# Nanobody substitutions against a DUF2934 domain-containing protein

The target is a DUF2934 domain-containing protein from Paracoccaceae.

Target sequence: MAETKEKTPKTPEQTAMRKAVRLVAYTAWLQDFRANNPDATAEQRKVAWTAAKQGEIRKGRKIIKALKRKGYDLTKPERATEAA

Starting nanobody, numbered sequentially along the chain: DVQLVESGGGVVQPGGSLRLSCVASGYTDDISVMGWYRQAPGKEREKVAHIELLGGTEYADSAKGRFTISRDESKNTVYLQMNSLRPEDTAAYYCRAESFMSGRDYWGQGTLVTVSS

All structures and binding effects here are computational predictions, with no experimental measurements behind them.

## L54I

L54I is predicted to be harmless, ranking about level with the starting design. In CDR2, Leu54 packs against target Thr27, and isoleucine keeps that contact while also reaching Gln31. The similar hydrophobic side chains appear interchangeable here, and the baseline keeps leucine.

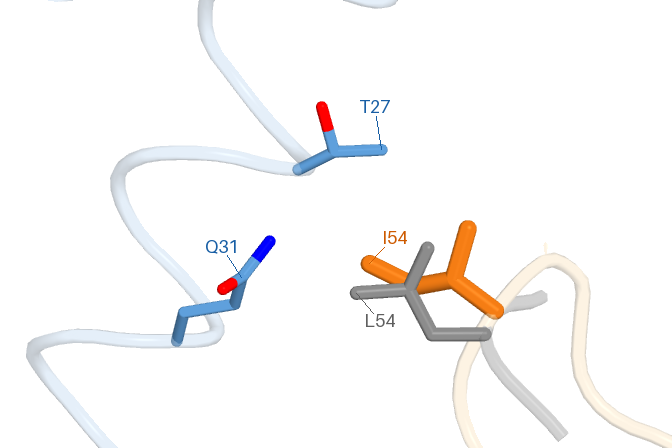
L54I beside target Thr27 and Gln31, with the old side chain gray, the new one orange and target residues blue. Throughout, dashed lines are the polar contacts of just the one model drawn; the text follows the consensus of the predictions, so the two can differ.

## D29M/M101E

D29M/M101E ranks far worse and is dropped. In the baseline, CDR1 Asp29 forms salt bridges with target Lys19 and Lys76, while CDR3 Met101 lies against target Arg22, Lys53 and Ile57. The mutant has no reliable pose. Glutamate may suit that partly hydrophobic surface poorly, but the two effects cannot be separated.

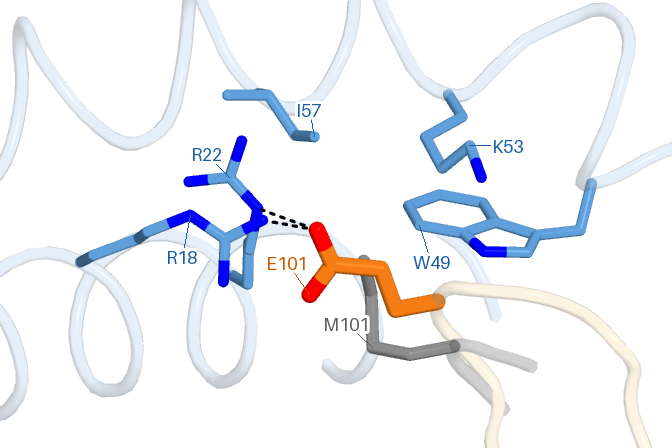
M101E with target Arg18, Arg22, Trp49, Lys53 and Ile57.

## D30Y

D30Y is predicted to be very harmful, so the baseline stands. It removes the salt bridge between CDR1 Asp30 and target Arg22, and the complex is no longer modelled with confidence. In this background, a bulky neutral ring apparently cannot replace the charge pair.

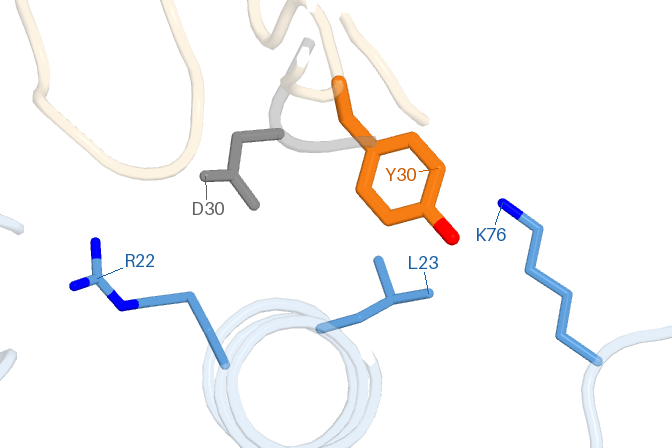
D30Y with target Arg22, Leu23 and Lys76.

## M101W/G103N

M101W/G103N ranks better and becomes the baseline. Trp101 keeps methionine's packing against target Arg22, Lys53 and Ile57 and its backbone hydrogen bond to Lys53, and the larger ring also reaches Trp49. Nearby in CDR3, Gly103 only grazes target Lys46, whereas Asn103 rests against it and hydrogen-bonds to Thr50. Either substitution, or both, could supply the gain.

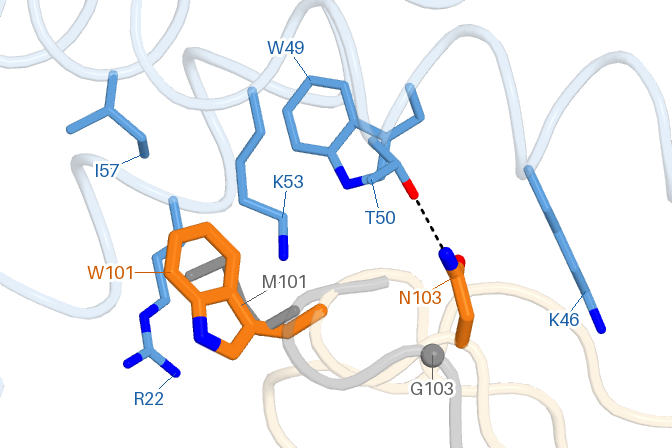
M101W/G103N with target Arg22, Lys46, Trp49, Thr50, Lys53 and Ile57.

## E98Y

E98Y is expected to reduce affinity and is not kept. CDR3 Glu98 forms a salt bridge with target Arg45 and packs against Lys46. Tyrosine retains only the Lys46 contact, so the likely cost is giving up Arg45 with nothing in return.

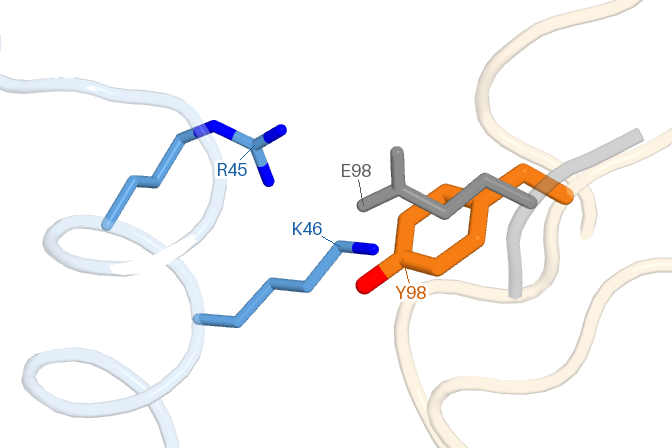
E98Y with target Arg45 and Lys46.

## D30Y/S102T

D30Y/S102T ranks far below the baseline and is discarded. The binder again loses the Asp30 salt bridge to target Arg22, and no dependable pose emerges. CDR3 Ser102 has no stable target contact to begin with, and threonine there does not rescue Tyr30.

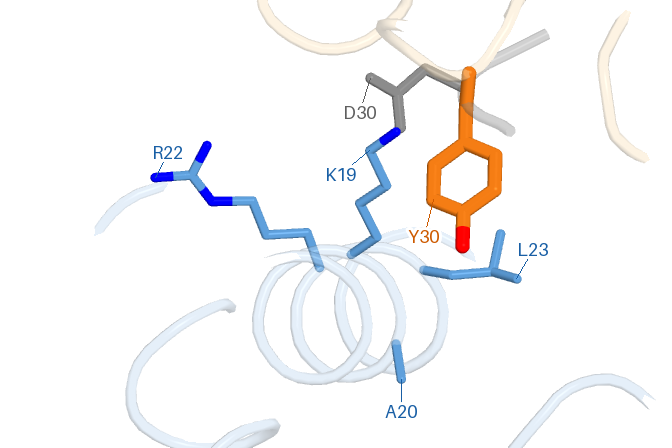
D30Y with target Lys19, Ala20, Arg22 and Leu23.

## D29A/E52N/L53I/F100V

D29A/E52N/L53I/F100V is predicted to be strongly harmful, leaving the baseline unchanged. It removes the charges that pair Asp29 with target Lys19 and Lys76, and CDR2 Glu52 with target Arg34. It also reshapes Leu53, which touches target Thr27, and shrinks CDR3 Phe100, which sits against target Arg22, Leu23, Tyr26 and Trp49. The pose becomes uncertain, and no single substitution can be blamed.

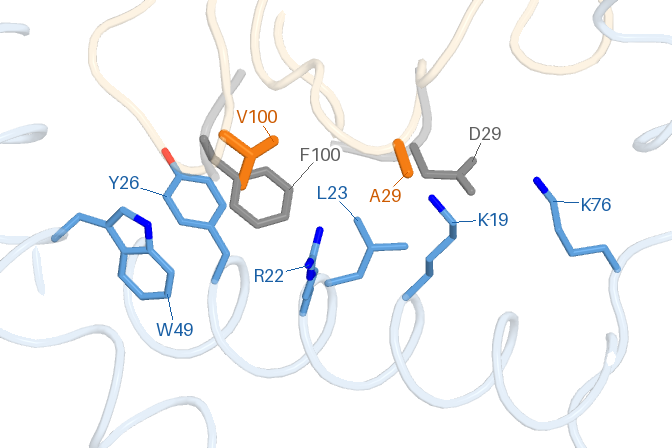
F100V and D29A, laid onto the earlier design's pose, with target Lys19, Arg22, Leu23, Tyr26, Trp49 and Lys76.

## T28I/D30Y/R96F/S102T

T28I/D30Y/R96F/S102T is expected to enhance affinity, and all four substitutions enter the baseline. In place of aspartate's salt bridge, Tyr30 packs along target Lys19 and Arg22 and hydrogen-bonds to Arg22. R96F removes a CDR3 positive charge close to target Lys46. Ile28 in CDR1, Phe96 and Thr102 make no lasting target contact, and Trp101 loses touch with target Trp49.

Because D30Y/S102T ranks far worse on the same background, the difference lies with T28I, R96F or both. Relief of charge repulsion is a plausible reason, though it is not isolated.

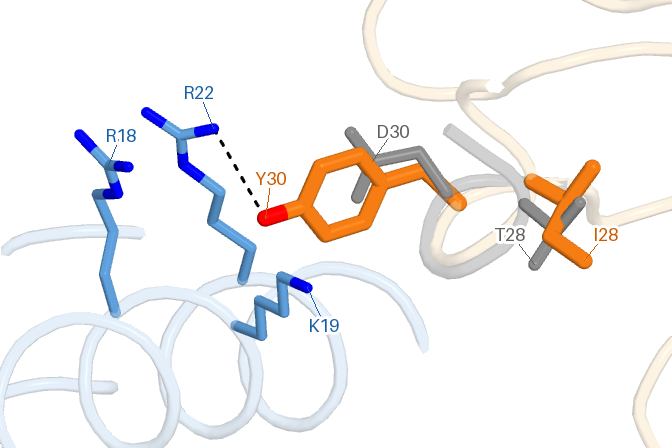
D30Y and T28I with target Arg18, Lys19 and Arg22.

## F100P/N103D

F100P/N103D ranks much worse and is rejected. Proline lacks the broad ring of Phe100 and constrains a backbone that hydrogen-bonds to target Trp49. Aspartate lacks the side-chain hydrogen-bond donor of Asn103, which in the baseline bonds to target Thr50 and the Lys46 backbone. Either change could matter, and there is no trustworthy pose to distinguish them.

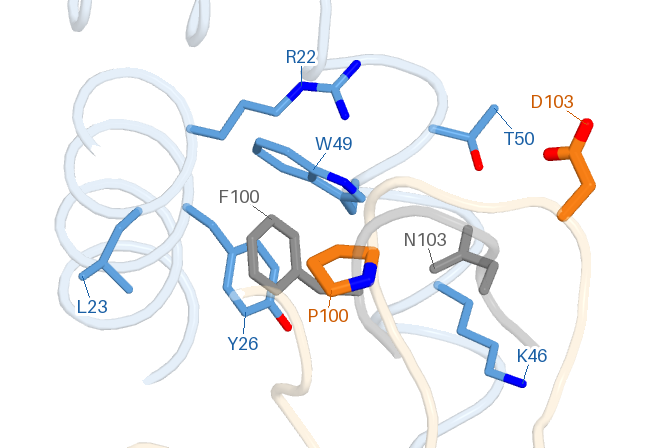
F100P/N103D with target Arg22, Leu23, Tyr26, Lys46, Trp49 and Thr50.

## E98V

E98V is predicted to be very harmful, and Glu98 stays. The mutant cannot be placed confidently on the target. Valine has no charge to pair with target Arg45 and is probably too short to compensate by packing along Arg45 and Lys46.

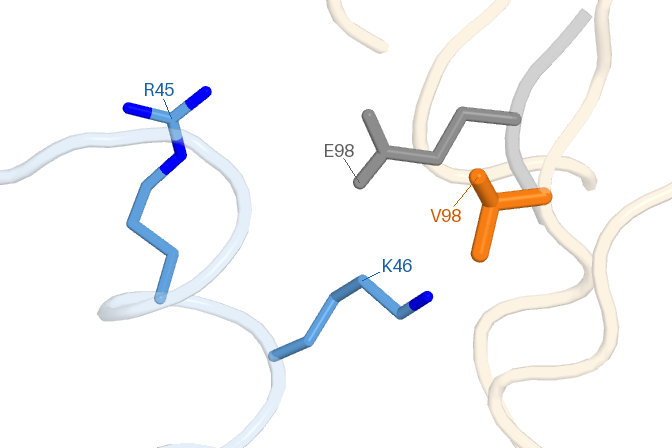
E98V with target Arg45 and Lys46.

## Y30W/E98Q

Y30W/E98Q falls far down the ranking and is set aside. Tryptophan replaces the tyrosine that hydrogen-bonds to target Arg22 with a larger ring lacking a hydroxyl, while glutamine removes the charge facing target Arg45. With the pose unresolved, their separate effects are unknown.

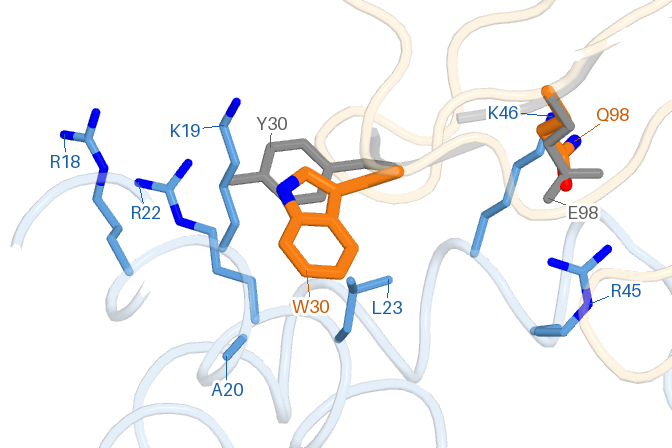
Y30W/E98Q, laid onto the earlier design's pose, with target Arg18, Lys19, Ala20, Arg22, Leu23, Arg45 and Lys46.

## Y30D/W101M

Y30D/W101M, which restores two starting residues, is expected to reduce affinity sharply and is not adopted. Asp30 regains the salt bridge to target Arg22 but gives up tyrosine's packing on Lys19 and Arg22. Met101 touches the same target residues as tryptophan, so its contacts explain little. The aromatic pair may simply cover this surface better.

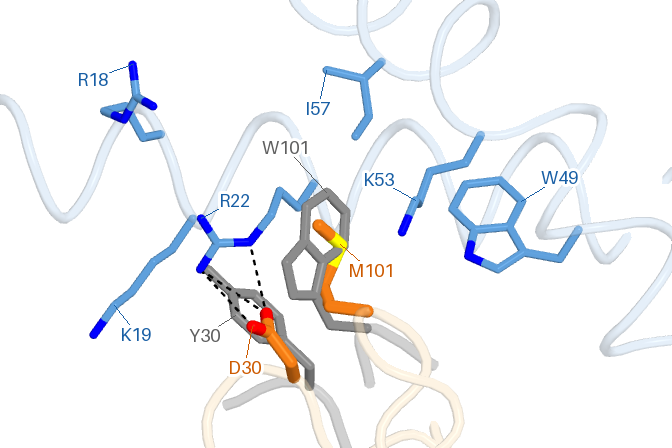
W101M and Y30D with target Arg18, Lys19, Arg22, Trp49, Lys53 and Ile57.

## F100Y

F100Y ranks worse, so phenylalanine remains. Tyr100 still packs against target Arg22, Tyr26 and Trp49, but trades packing on Leu23 for a hydrogen bond to its backbone, while binder Leu53 picks up contact with Leu23. That backbone lies in a helix and is probably already hydrogen-bonded, so a hydroxyl may offer less than nonpolar contact does.

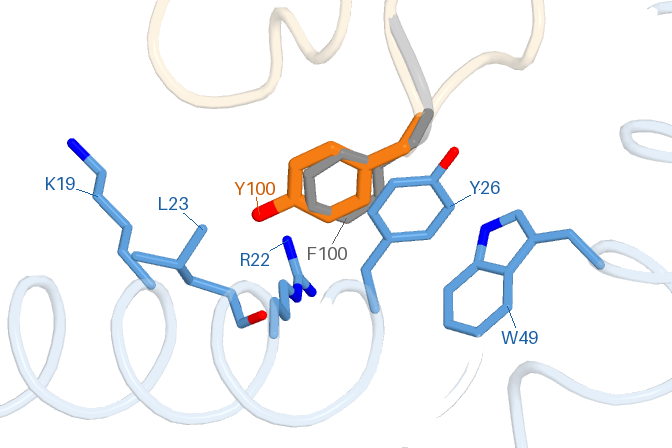
F100Y with target Lys19, Arg22, Leu23, Tyr26 and Trp49.

## E98Y

On the current baseline, E98Y is predicted to be helpful and is carried forward. The salt bridge to target Arg45 goes, as before, but the ring now packs against Arg45 as well as Lys46. Long basic side chains offer good surfaces for an aromatic ring. The intervening T28I/D30Y/R96F/S102T substitutions apparently allow this fit, perhaps through nearby Phe96.

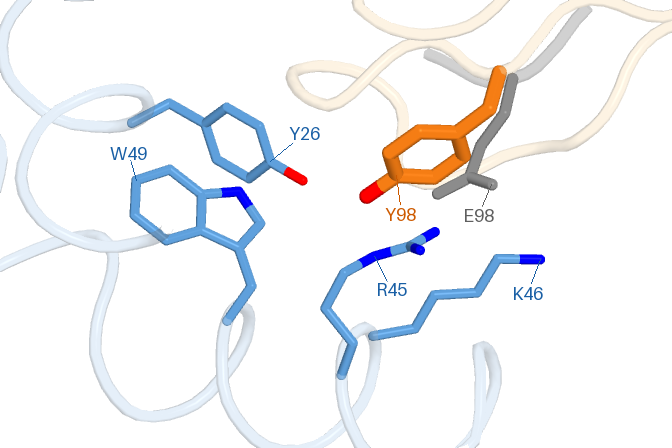
E98Y with target Tyr26, Arg45, Lys46 and Trp49.

## N103G

N103G is expected to reduce affinity, and the baseline keeps asparagine. Glycine loses the packing on target Lys46 and the hydrogen bonds to its backbone and to Thr50. Binder Tyr98 also loses contact with target Arg45. This single reversion shows that Asn103 contributes here, possibly by steadying CDR3 as well as through its own contacts.

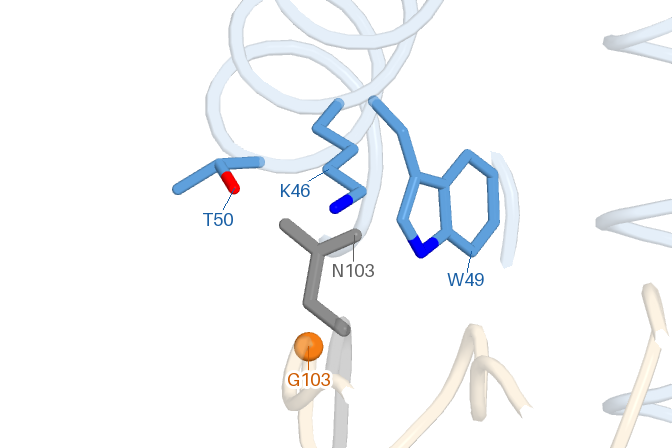
N103G with target Lys46, Trp49 and Thr50.

## Y27D/Y30F/L54Q/N103S

Y27D/Y30F/L54Q/N103S ranks far worse and is abandoned. The binder shifts on the target. In CDR1, Asp27 loses tyrosine's faint contact with target Arg22, and Phe30 packs on Lys19 and Leu23 without a hydrogen bond to Arg22. Gln54 moves from brushing target Thr27 and Gln31 to meeting Leu30 and Arg34, while Ser103 bonds to target Lys53 instead of Lys46 and Thr50.

Binder Ser32, Val33 and Glu52 gain contacts, but Asp29 leaves target Lys19 and Tyr98 leaves target Arg45. The new contacts seemingly do not make up for those lost.

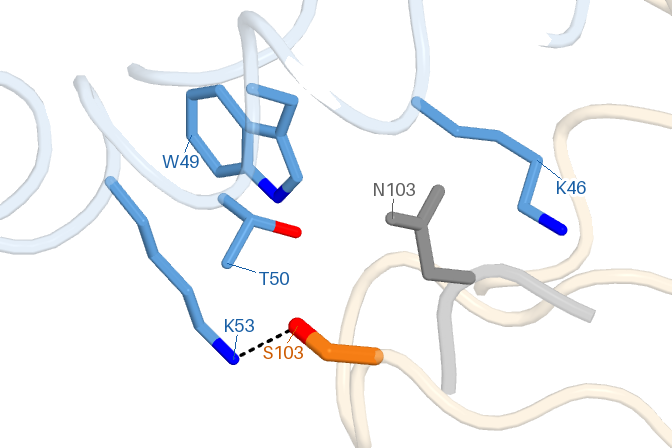
N103S with target Lys46, Trp49, Thr50 and Lys53.

## D29Y

D29Y is predicted to be harmless but brings no clear gain, so Asp29 stays. Tyrosine gives up the salt bridges to target Lys19 and Lys76, keeps the packing on Lys19 and adds Leu23. Packing and charge pairing appear to be roughly equal options here.

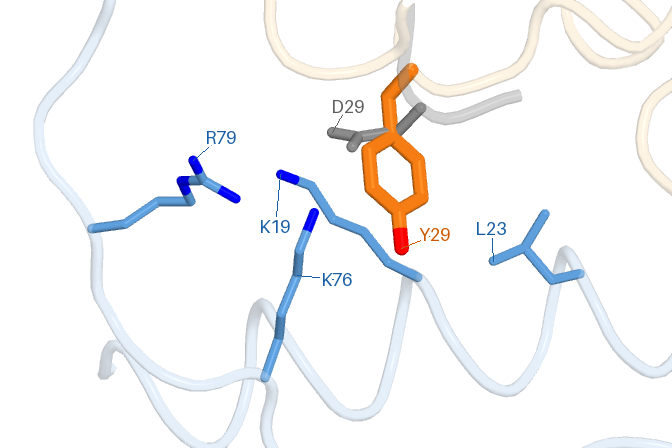
D29Y with target Lys19, Leu23, Lys76 and Arg79.

## Y30P

Y30P is expected to reduce affinity greatly and is dropped. Proline makes no stable target contact, losing tyrosine's packing on target Lys19 and Arg22 and its hydrogen bond to Arg22. Binder Tyr27 bonds to Arg22 instead, which apparently cannot compensate. Proline may also distort CDR1.

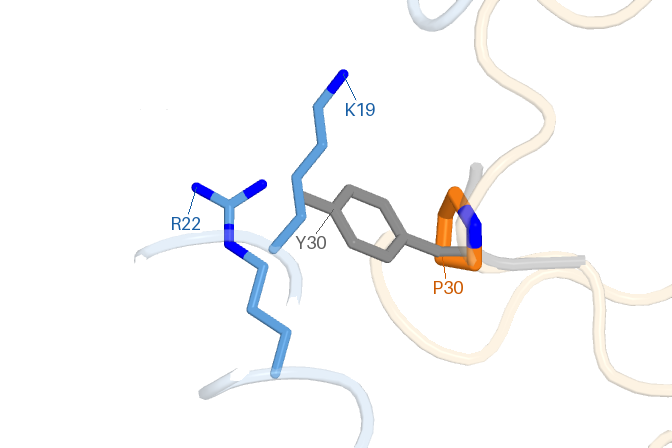
Y30P with target Lys19 and Arg22.

## F100N

F100N is predicted to be severely harmful and is not retained. Asn100 keeps the backbone hydrogen bond to target Trp49 but packs only against Tyr26. Binder Tyr30 also loses its hydrogen bond to target Arg22, and Trp101 its packing on target Lys53 and Ile57. The spread of these losses suggests that the phenyl ring helps seat the surrounding interface.

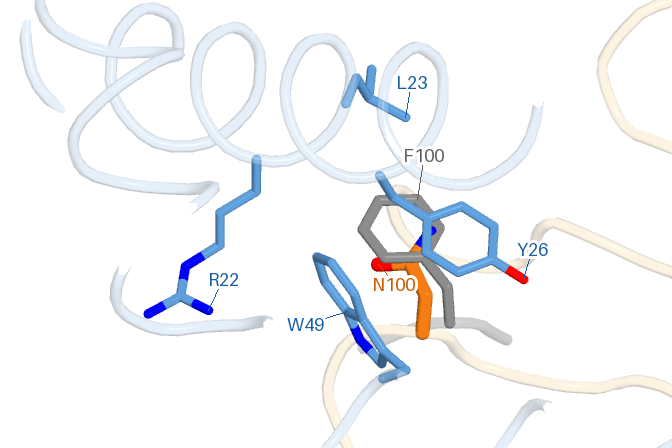
F100N with target Arg22, Leu23, Tyr26 and Trp49.

## The final design and what the target favors

The best design carries T28I/D30Y/R96F/E98Y/M101W/S102T/G103N. It ranks far better than the start, with a confidently predicted interface.

Final sequence: DVQLVESGGGVVQPGGSLRLSCVASGYIDYISVMGWYRQAPGKEREKVAHIELLGGTEYADSAKGRFTISRDESKNTVYLQMNSLRPEDTAAYYCFAYSFWTNRDYWGQGTLVTVSS

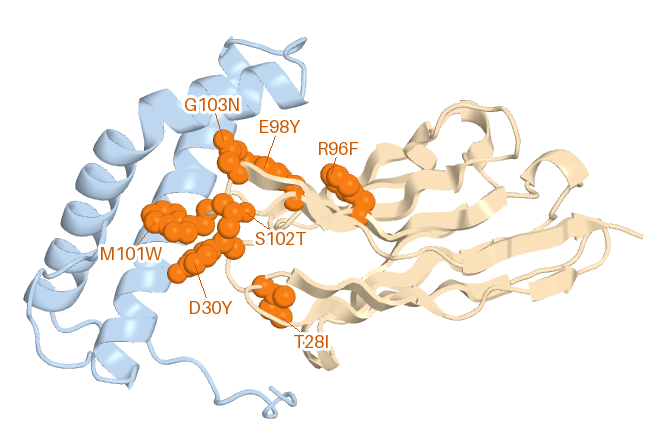
The final complex, with the target pale blue, the binder pale orange and side chains that differ from the start as orange spheres.

The predictions favor aromatic rings laid against this helical, strongly basic surface. At the center, binder position 100 wants a nonpolar ring against target Arg22, Leu23, Tyr26 and Trp49, and phenylalanine outranks both tyrosine and asparagine. Beside it, Trp101 covers target Arg22, Lys53 and Ile57, while position 103 favors an amide that hydrogen-bonds to target Thr50 and the Lys46 backbone.

Tyrosine suits binder position 30, against target Lys19 and Arg22, and position 98, against target Arg45 and Lys46. Both rank well only in designs that also carry Ile28 and Phe96, and both rank worse than the original acidic residues in earlier backgrounds.

Salt bridges complete the modelled interface, joining binder Asp29 to target Lys19 and Lys76, Glu52 to target Arg34, and Asp105 to target Lys46. Position 29 also tolerates tyrosine, and position 54 tolerates isoleucine in the starting design.

The predictions argue against polar groups at binder position 100, proline at 30, valine at 98 and glycine at 103. More tentatively, they discourage a positive charge near target Lys46 and the removal of any salt bridge without new packing to replace it.